The binder covered a partly helical surface on a DUF2528 family protein from Pseudomonas. The patch ran from exposed glutamates, across leucine and phenylalanine side chains, into a tryptophan-bearing loop, with further loops alongside. Structures and effects on binding were all computed, reflecting a model's judgement of the interface rather than any measurement.

Target sequence: MQATPQHNDCSQKAPQPNIKQYLVKETWKEYQVTLEVNHDVLTEEVASLINGFWSNAADRLSSENGDVVRTVIRLFGQTMIYRMLSEGGAIFSTRTRSCITDENPGRFWTEDLHNEEGWGGTDPCPYGFCGIRVIAADVDTPSYDDVELAEVSNA

Starting minibinder, 69 residues: NRPLDDEEFVEELKKFFIRFYIDEYGEQIRRGEFSEEAREYLREELKVILKLLGISEERSKRIIEIFLQ

At the start, the binder's N-terminal loop lay along target Phe53, Trp54 and Ser55. Its first helix covered the target from Glu44 to Phe53, while its third helix and the following loop reached target Leu49, Glu117, Gly118 and Phe129. Each design was made from the running best and compared with it. All substitutions were in the binder.

## Design 1: Position 45

Glu45→Ile left predicted affinity about the same and was not kept. Neither side chain at this third-helix position made steady contact with the target, which may be why trading a charge for a hydrocarbon mattered little.

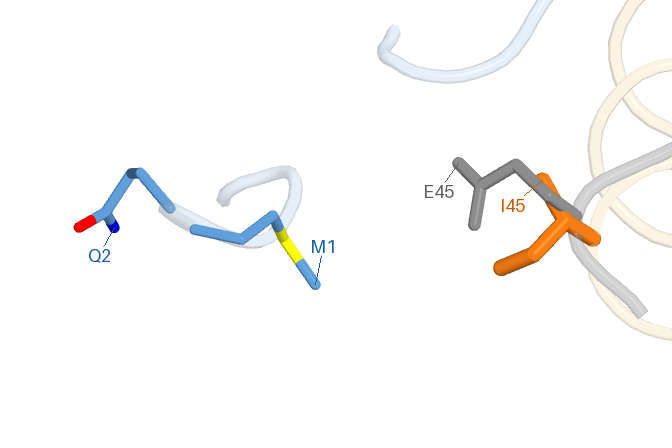
Glu45→Ile near target Met1 and Gln2, with the old side chain gray, the new one orange and target residues blue, as in all close-ups. In every panel, a dashed line is a polar contact in that particular model; the description keeps to bonds found in a majority of the models.

## Design 2: Position 41

Tyr41→Asn gave a better predicted binder, which became the running best. Neither residue, again in the third helix, touched the target consistently. Elsewhere, binder Tyr21 gained packing and a hydrogen bond with target Glu45, and binder Leu53 settled against target Gly118. The benefit was probably indirect, perhaps from a shift in how the helices sat.

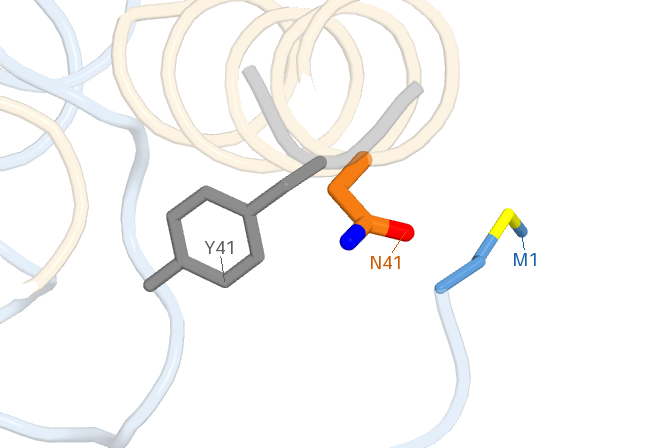
Tyr41→Asn with target Met1.

## Design 3: Position 20

Phe20→Tyr lowered predicted affinity and was dropped. In the first helix, phenylalanine had rested against target Glu44, Glu45 and Ser48. Tyrosine formed a hydrogen bond to Ser48 but left Glu44, and binder Tyr21 stopped packing against target Glu45. Accommodating the hydroxyl may have cost more than the bond returned.

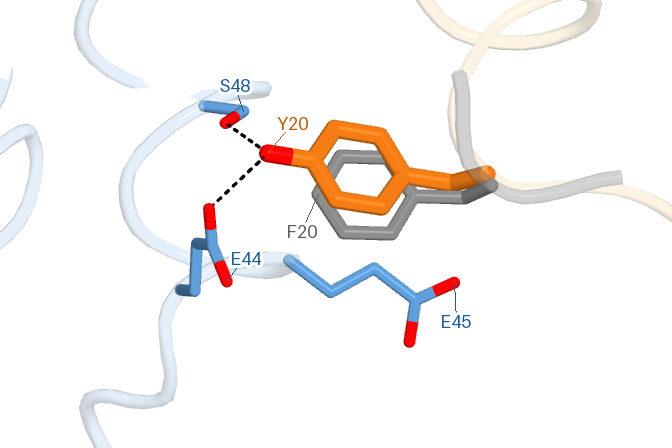
Phe20→Tyr with target Glu44, Glu45 and Ser48.

## Design 4: Positions 1 and 12

With Asn1→Thr and Glu12→Arg, the binder was far less likely to bind, by the model, and both were discarded. Binder Asn1 had hydrogen-bonded to target Arg60, and Glu12 in the first helix had lain against target Gly52. The model could no longer place the binder reliably. Reversing a charge near Arg60 might have been unfavorable, but the substitutions were not tested separately.

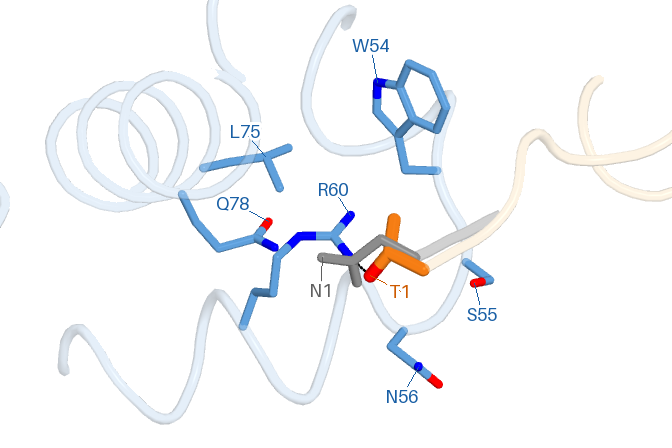
Asn1→Thr with target Trp54, Ser55, Asn56, Arg60, Leu75 and Gln78.

## Design 5: Position 19

Arg19→Gln made little difference to the modelled interaction and was not kept. Arginine had formed a salt bridge from the first helix to target Glu44, whereas glutamine only grazed Glu44 and Ser48. The bridge apparently contributed little, as is common when water competes for the charges.

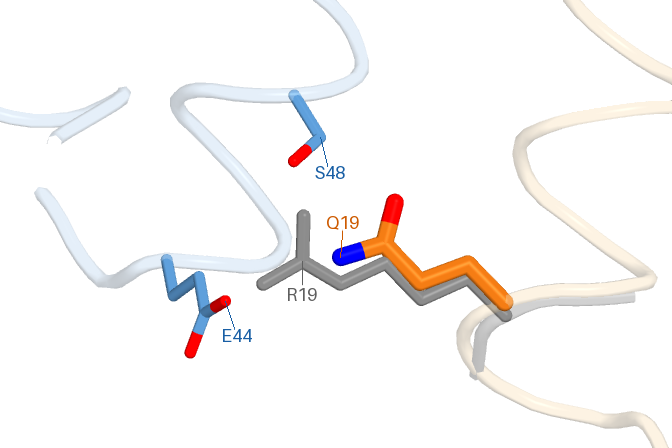
Arg19→Gln with target Glu44 and Ser48.

## Design 6: Position 16

After Phe16→Tyr, predicted affinity was essentially unchanged, so phenylalanine stayed. Both rings reached from the first helix to target Glu45 and Leu49, and tyrosine added a hydrogen bond to Glu45. This site seemed to have room for a hydroxyl without rewarding it.

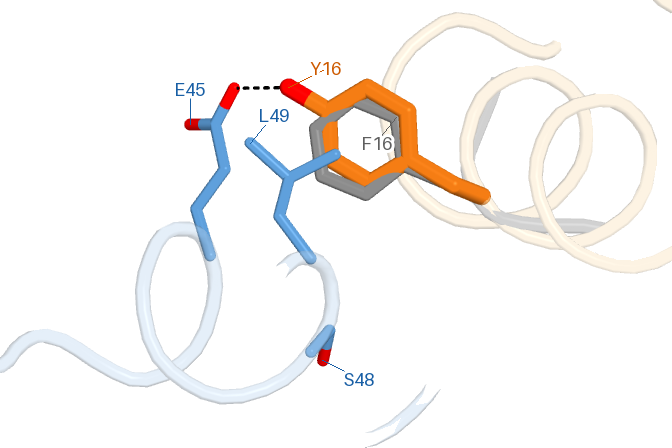
Phe16→Tyr with target Glu45, Ser48 and Leu49.

## Design 7: Positions 12 and 49

Glu12→Asp with Ile49→Ala made the modelled interaction much weaker, and neither was retained. Aspartate still met target Gly52. In the third helix, however, alanine scarcely reached target Leu49, which isoleucine had covered, and binder Tyr21 lost its packing with target Glu45. Lost hydrophobic contact was a plausible cause, though aspartate's poorer helix propensity could also have contributed.

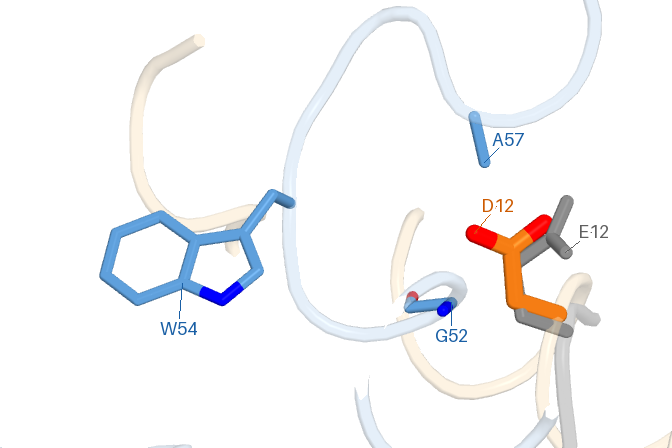
Glu12→Asp with target Gly52, Trp54 and Ala57.

## Design 8: Position 52

Leu52→Asn raised predicted affinity and was carried forward. Both side chains, late in the third helix, lay against target Phe129. The neighboring binder Leu53 gained packing with target Leu49 and gave up packing with Gly118, while keeping its backbone hydrogen bond there. This repositioning toward a hydrophobic partner may have supplied the gain.

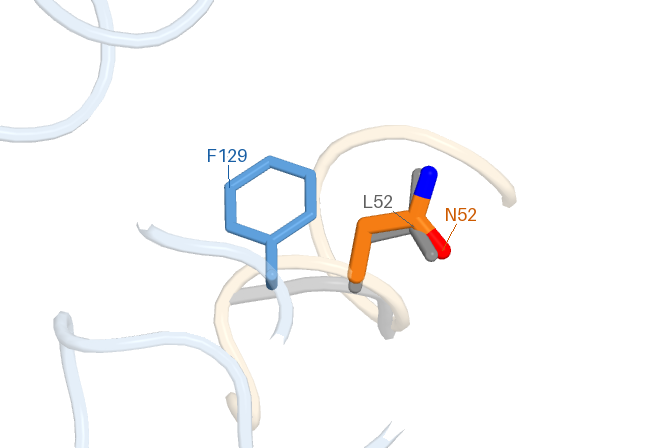
Leu52→Asn with target Phe129.

## Design 9: Positions 4 and 20

Combining Leu4→Glu and Phe20→Trp produced a much poorer predicted binder, which was set aside. Glutamate kept leucine's contacts with target Phe53, Trp54 and Ser55, but put a charge beside aromatic rings. The bulkier tryptophan stayed on target Glu44 and Glu45 while leaving Ser48. Binder Asn1 also lost its bond to target Arg60. Either substitution could have strained the fit.

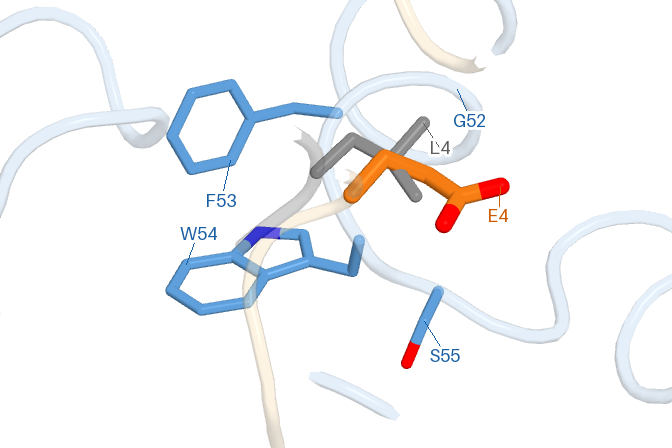
Leu4→Glu with target Gly52, Phe53, Trp54 and Ser55.

## Design 10: Position 56

Ser56→Asn was expected neither to help nor to hurt and was not adopted. Both small polar residues, in the loop after the third helix, only brushed target Glu117, so little was at stake.

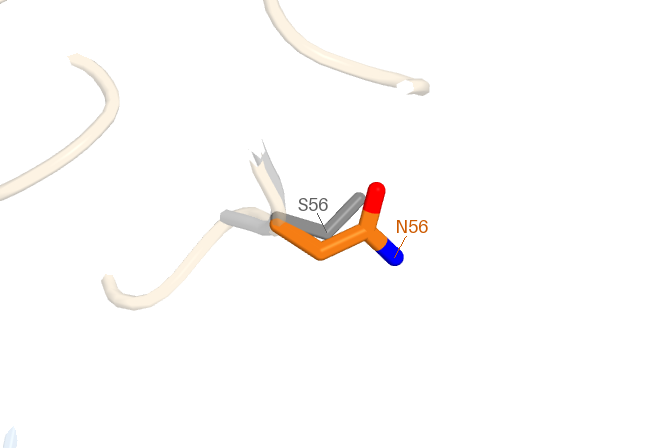
Ser56→Asn, with no target residue close enough to show.

## Design 11: Position 3

Pro3→Lys yielded a comparable predicted binder, and proline remained. Lysine preserved the N-terminal loop's packing against target Phe53 and Trp54 and added a salt bridge to target Glu117. Binder Leu53 also gained a backbone hydrogen bond with target Gly120. Losing proline's rigidity may have offset these additions.

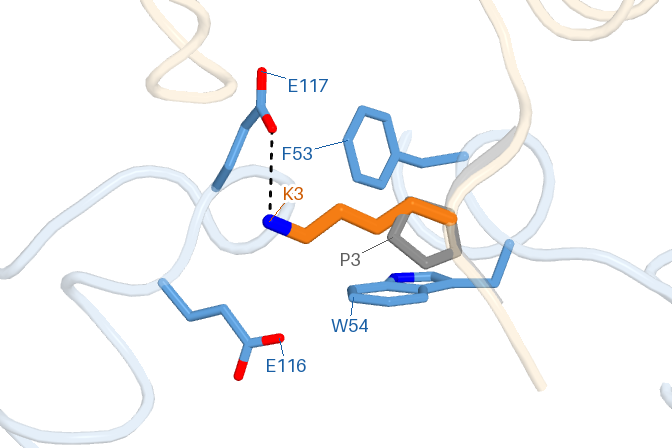
Pro3→Lys with target Phe53, Trp54, Glu116 and Glu117.

## Design 12: Positions 2 and 53

Predicted affinity fell sharply with Arg2→Met and Leu53→Trp, and the running best stood. Methionine kept the backbone bonds to target Ser55 but lost arginine's packing there. Tryptophan extended beyond target Leu49 to Phe53 and Phe129, and still hydrogen-bonded to Gly118. Meanwhile, binder Phe9 left target Gly52 and binder Tyr21 left target Glu45. The large ring may have wedged the first helix away, although its effect was not isolated.

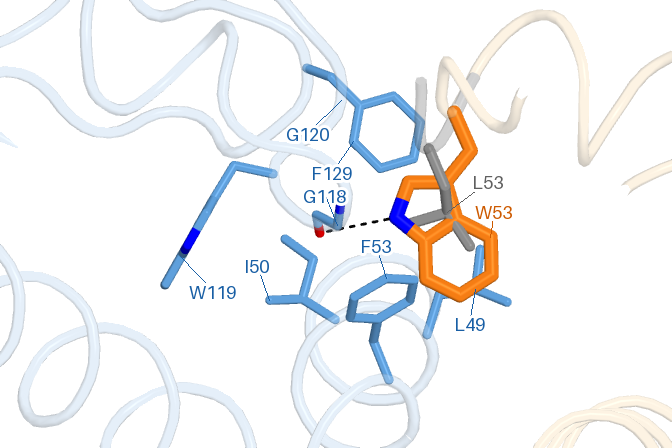
Leu53→Trp with target Leu49, Ile50, Phe53, Gly118, Trp119, Gly120 and Phe129.

## Design 13: Positions 4 and 9

Leu4→Ala together with Phe9→Leu strengthened the modelled interaction, and both entered the running best. Alanine kept the backbone hydrogen bond to target Phe53 and the contact with Trp54, but no longer packed against Phe53 or Ser55. Leucine, in the first helix, only skimmed target Gly52 and Phe53, where phenylalanine had rested.

The surroundings rearranged. Binder Asn1 left target Arg60 for Trp54 and a hydrogen bond to Thr79. Binder Glu8 gained a hydrogen bond to target Ser55, as binder Arg2 loosened its hold there. The smaller side chains may together have let this end of the binder settle more comfortably.

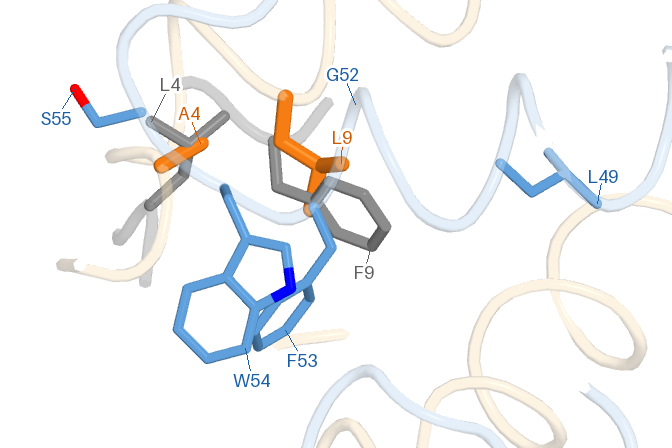
Leu4→Ala and Phe9→Leu with target Leu49, Gly52, Phe53, Trp54 and Ser55.

## Design 14: Position 20

Phe20→Met was expected to hurt binding and was not kept. Methionine retained target Glu45 but, like tyrosine earlier, lost Glu44. Binder Phe16 picked up target Ser48, without making up the difference. A flat, nonpolar ring seemed to suit the glutamates' carbon stems better than a flexible chain did.

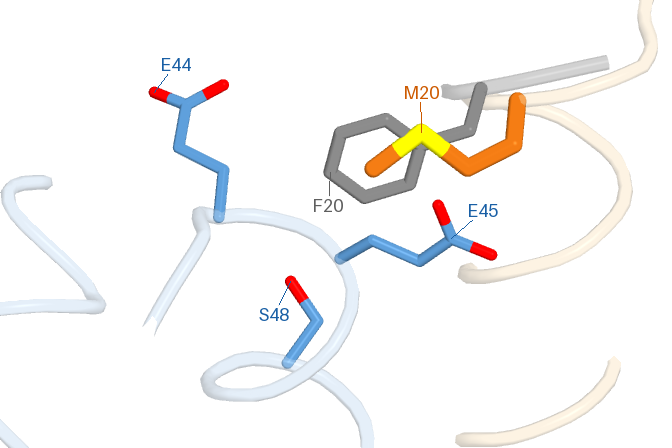
Phe20→Met with target Glu44, Glu45 and Ser48.

## Design 15: Positions 16 and 19

The binder became less likely to bind, by the model, with Phe16→Leu and Arg19→Lys, so neither was kept. Leucine still touched target Glu45 and Leu49 and added Ser48, while lysine preserved the salt bridge to Glu44. The contacts did not explain the decline. Since position 19 had tolerated glutamine, losing the ring was the likelier, though unproven, cause.

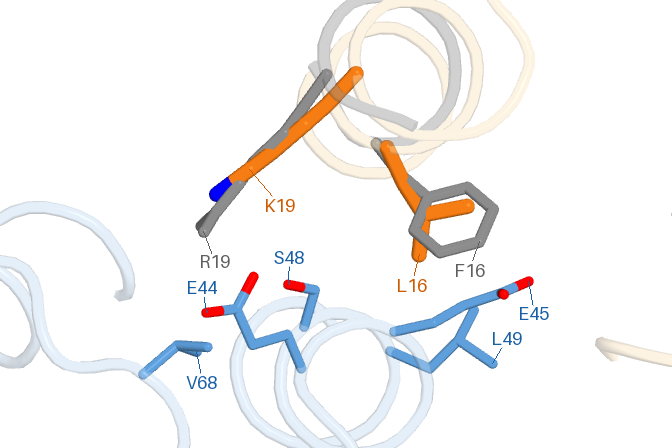
Phe16→Leu and Arg19→Lys with target Glu44, Glu45, Ser48, Leu49 and Val68.

## Design 16: Position 52

Asn52→Met left the modelled interaction about as strong, and asparagine stayed. Methionine also lay against target Phe129, although binder Leu53 lost contact with target Ile50. Because a nonpolar residue matched asparagine, polarity alone was unlikely to explain the earlier gain over leucine.

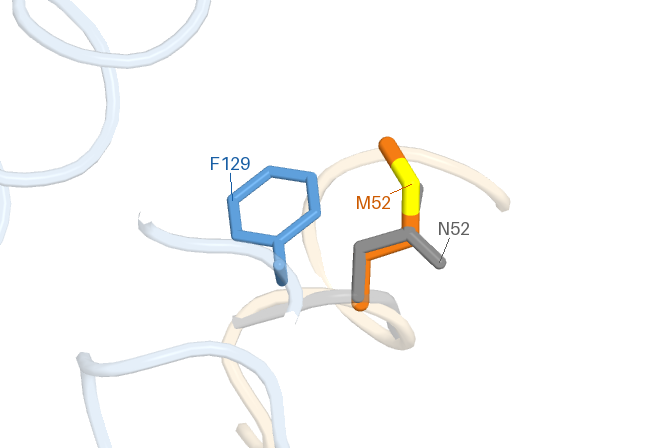
Asn52→Met with target Phe129.

## Design 17: Positions 13 and 16

Leu13→His and Phe16→Thr, both in the first helix, gave much lower predicted affinity and were discarded. Histidine pressed against target Leu49, which leucine had hardly reached. Threonine kept Leu49 but exchanged target Glu45 for Ser48, and binder Glu8 moved its hydrogen bond from target Ser55 to the Asn56 backbone. These more polar residues probably made a poorer cover for Leu49.

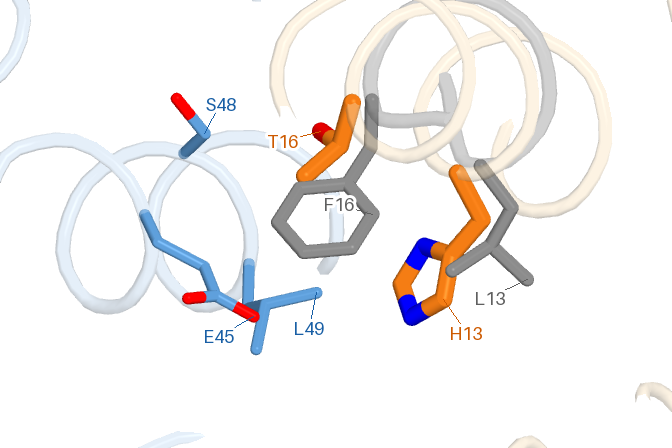
Phe16→Thr and Leu13→His with target Glu45, Ser48 and Leu49.

## Design 18: Positions 31 and 36

Arg31→Ala with Glu36→Asp had no clear effect on predicted affinity and was not carried forward. These positions, in the second and third helices, had no consistent target contact before or after.

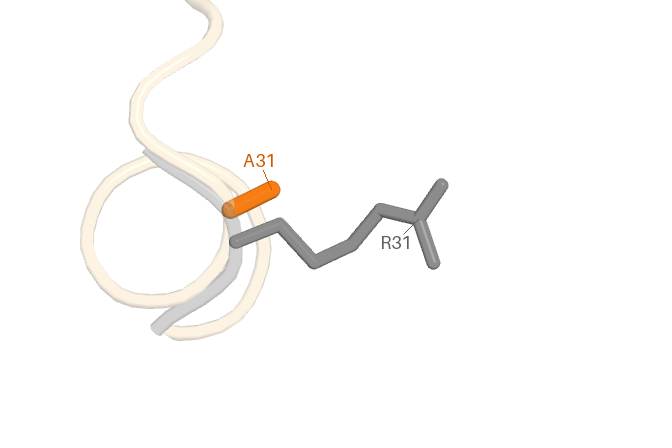
Arg31→Ala, with no target residue within range.

## Design 19: Positions 4 and 55

Ala4→Leu with Ile55→Val made a far poorer predicted binder, leaving the running best in place. Leucine regained packing with target Phe53 and Ser55, and binder Asn1 swung back from target Trp54 and Thr79 to Arg60. In the loop after the third helix, the shorter valine touched target Glu117 instead of Phe53. Binder Pro3 lost target Phe53 too. Either uncovering that ring or undoing the N-terminal rearrangement could have been responsible.

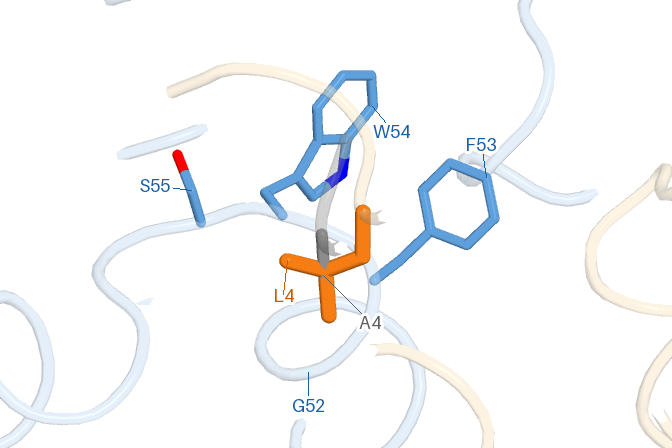
Ala4→Leu with target Gly52, Phe53, Trp54 and Ser55.

## The resulting binder

Design 13 was the overall best, carrying Leu4→Ala, Phe9→Leu, Tyr41→Asn and Leu52→Asn. It was a far better predicted binder than the start, and the model was confident of its interface.

Final sequence: NRPADDEELVEELKKFFIRFYIDEYGEQIRRGEFSEEARENLREELKVILKNLGISEERSKRIIEIFLQ

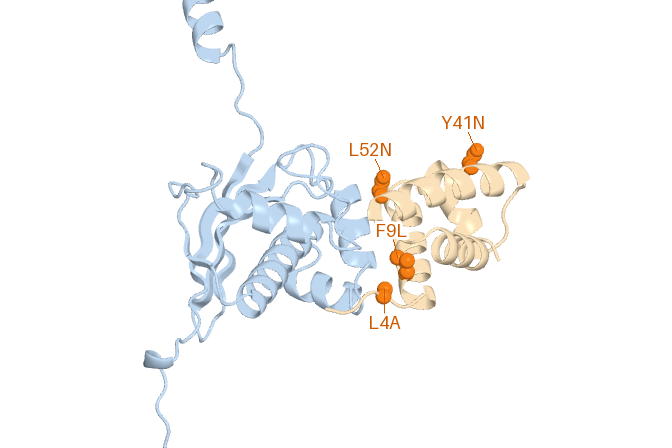
The final complex, with the target pale blue, the binder pale orange and side chains that differ from the start as orange spheres.

## What this target wants

The predictions favored a well-fitted, largely nonpolar core. Binder Phe16, Ile49 and Leu53 gathered around target Leu49, Ile55 covered target Phe53, and Phe20 lay across target Glu44 and Glu45. Phenylalanine was preferred at position 20, while position 16 accepted either phenylalanine or tyrosine. Backbone hydrogen bonds from binder Arg2, Ala4 and Leu53 reached target Ser55, Phe53 and Gly118, respectively.

Around that core, the model favored Ala4 and Leu9 as a pair, asparagine over tyrosine at position 41, and asparagine or methionine at position 52 beside target Phe129. Extra salt bridges and hydroxyl bonds brought no predicted gain on their own.

The predictions argued against tyrosine or methionine at position 20. With less certainty, since these came in paired substitutions, they also disfavored shrinking positions 16, 49 or 55, placing tryptophan at 20 or 53, charging position 4, and replacing Glu12.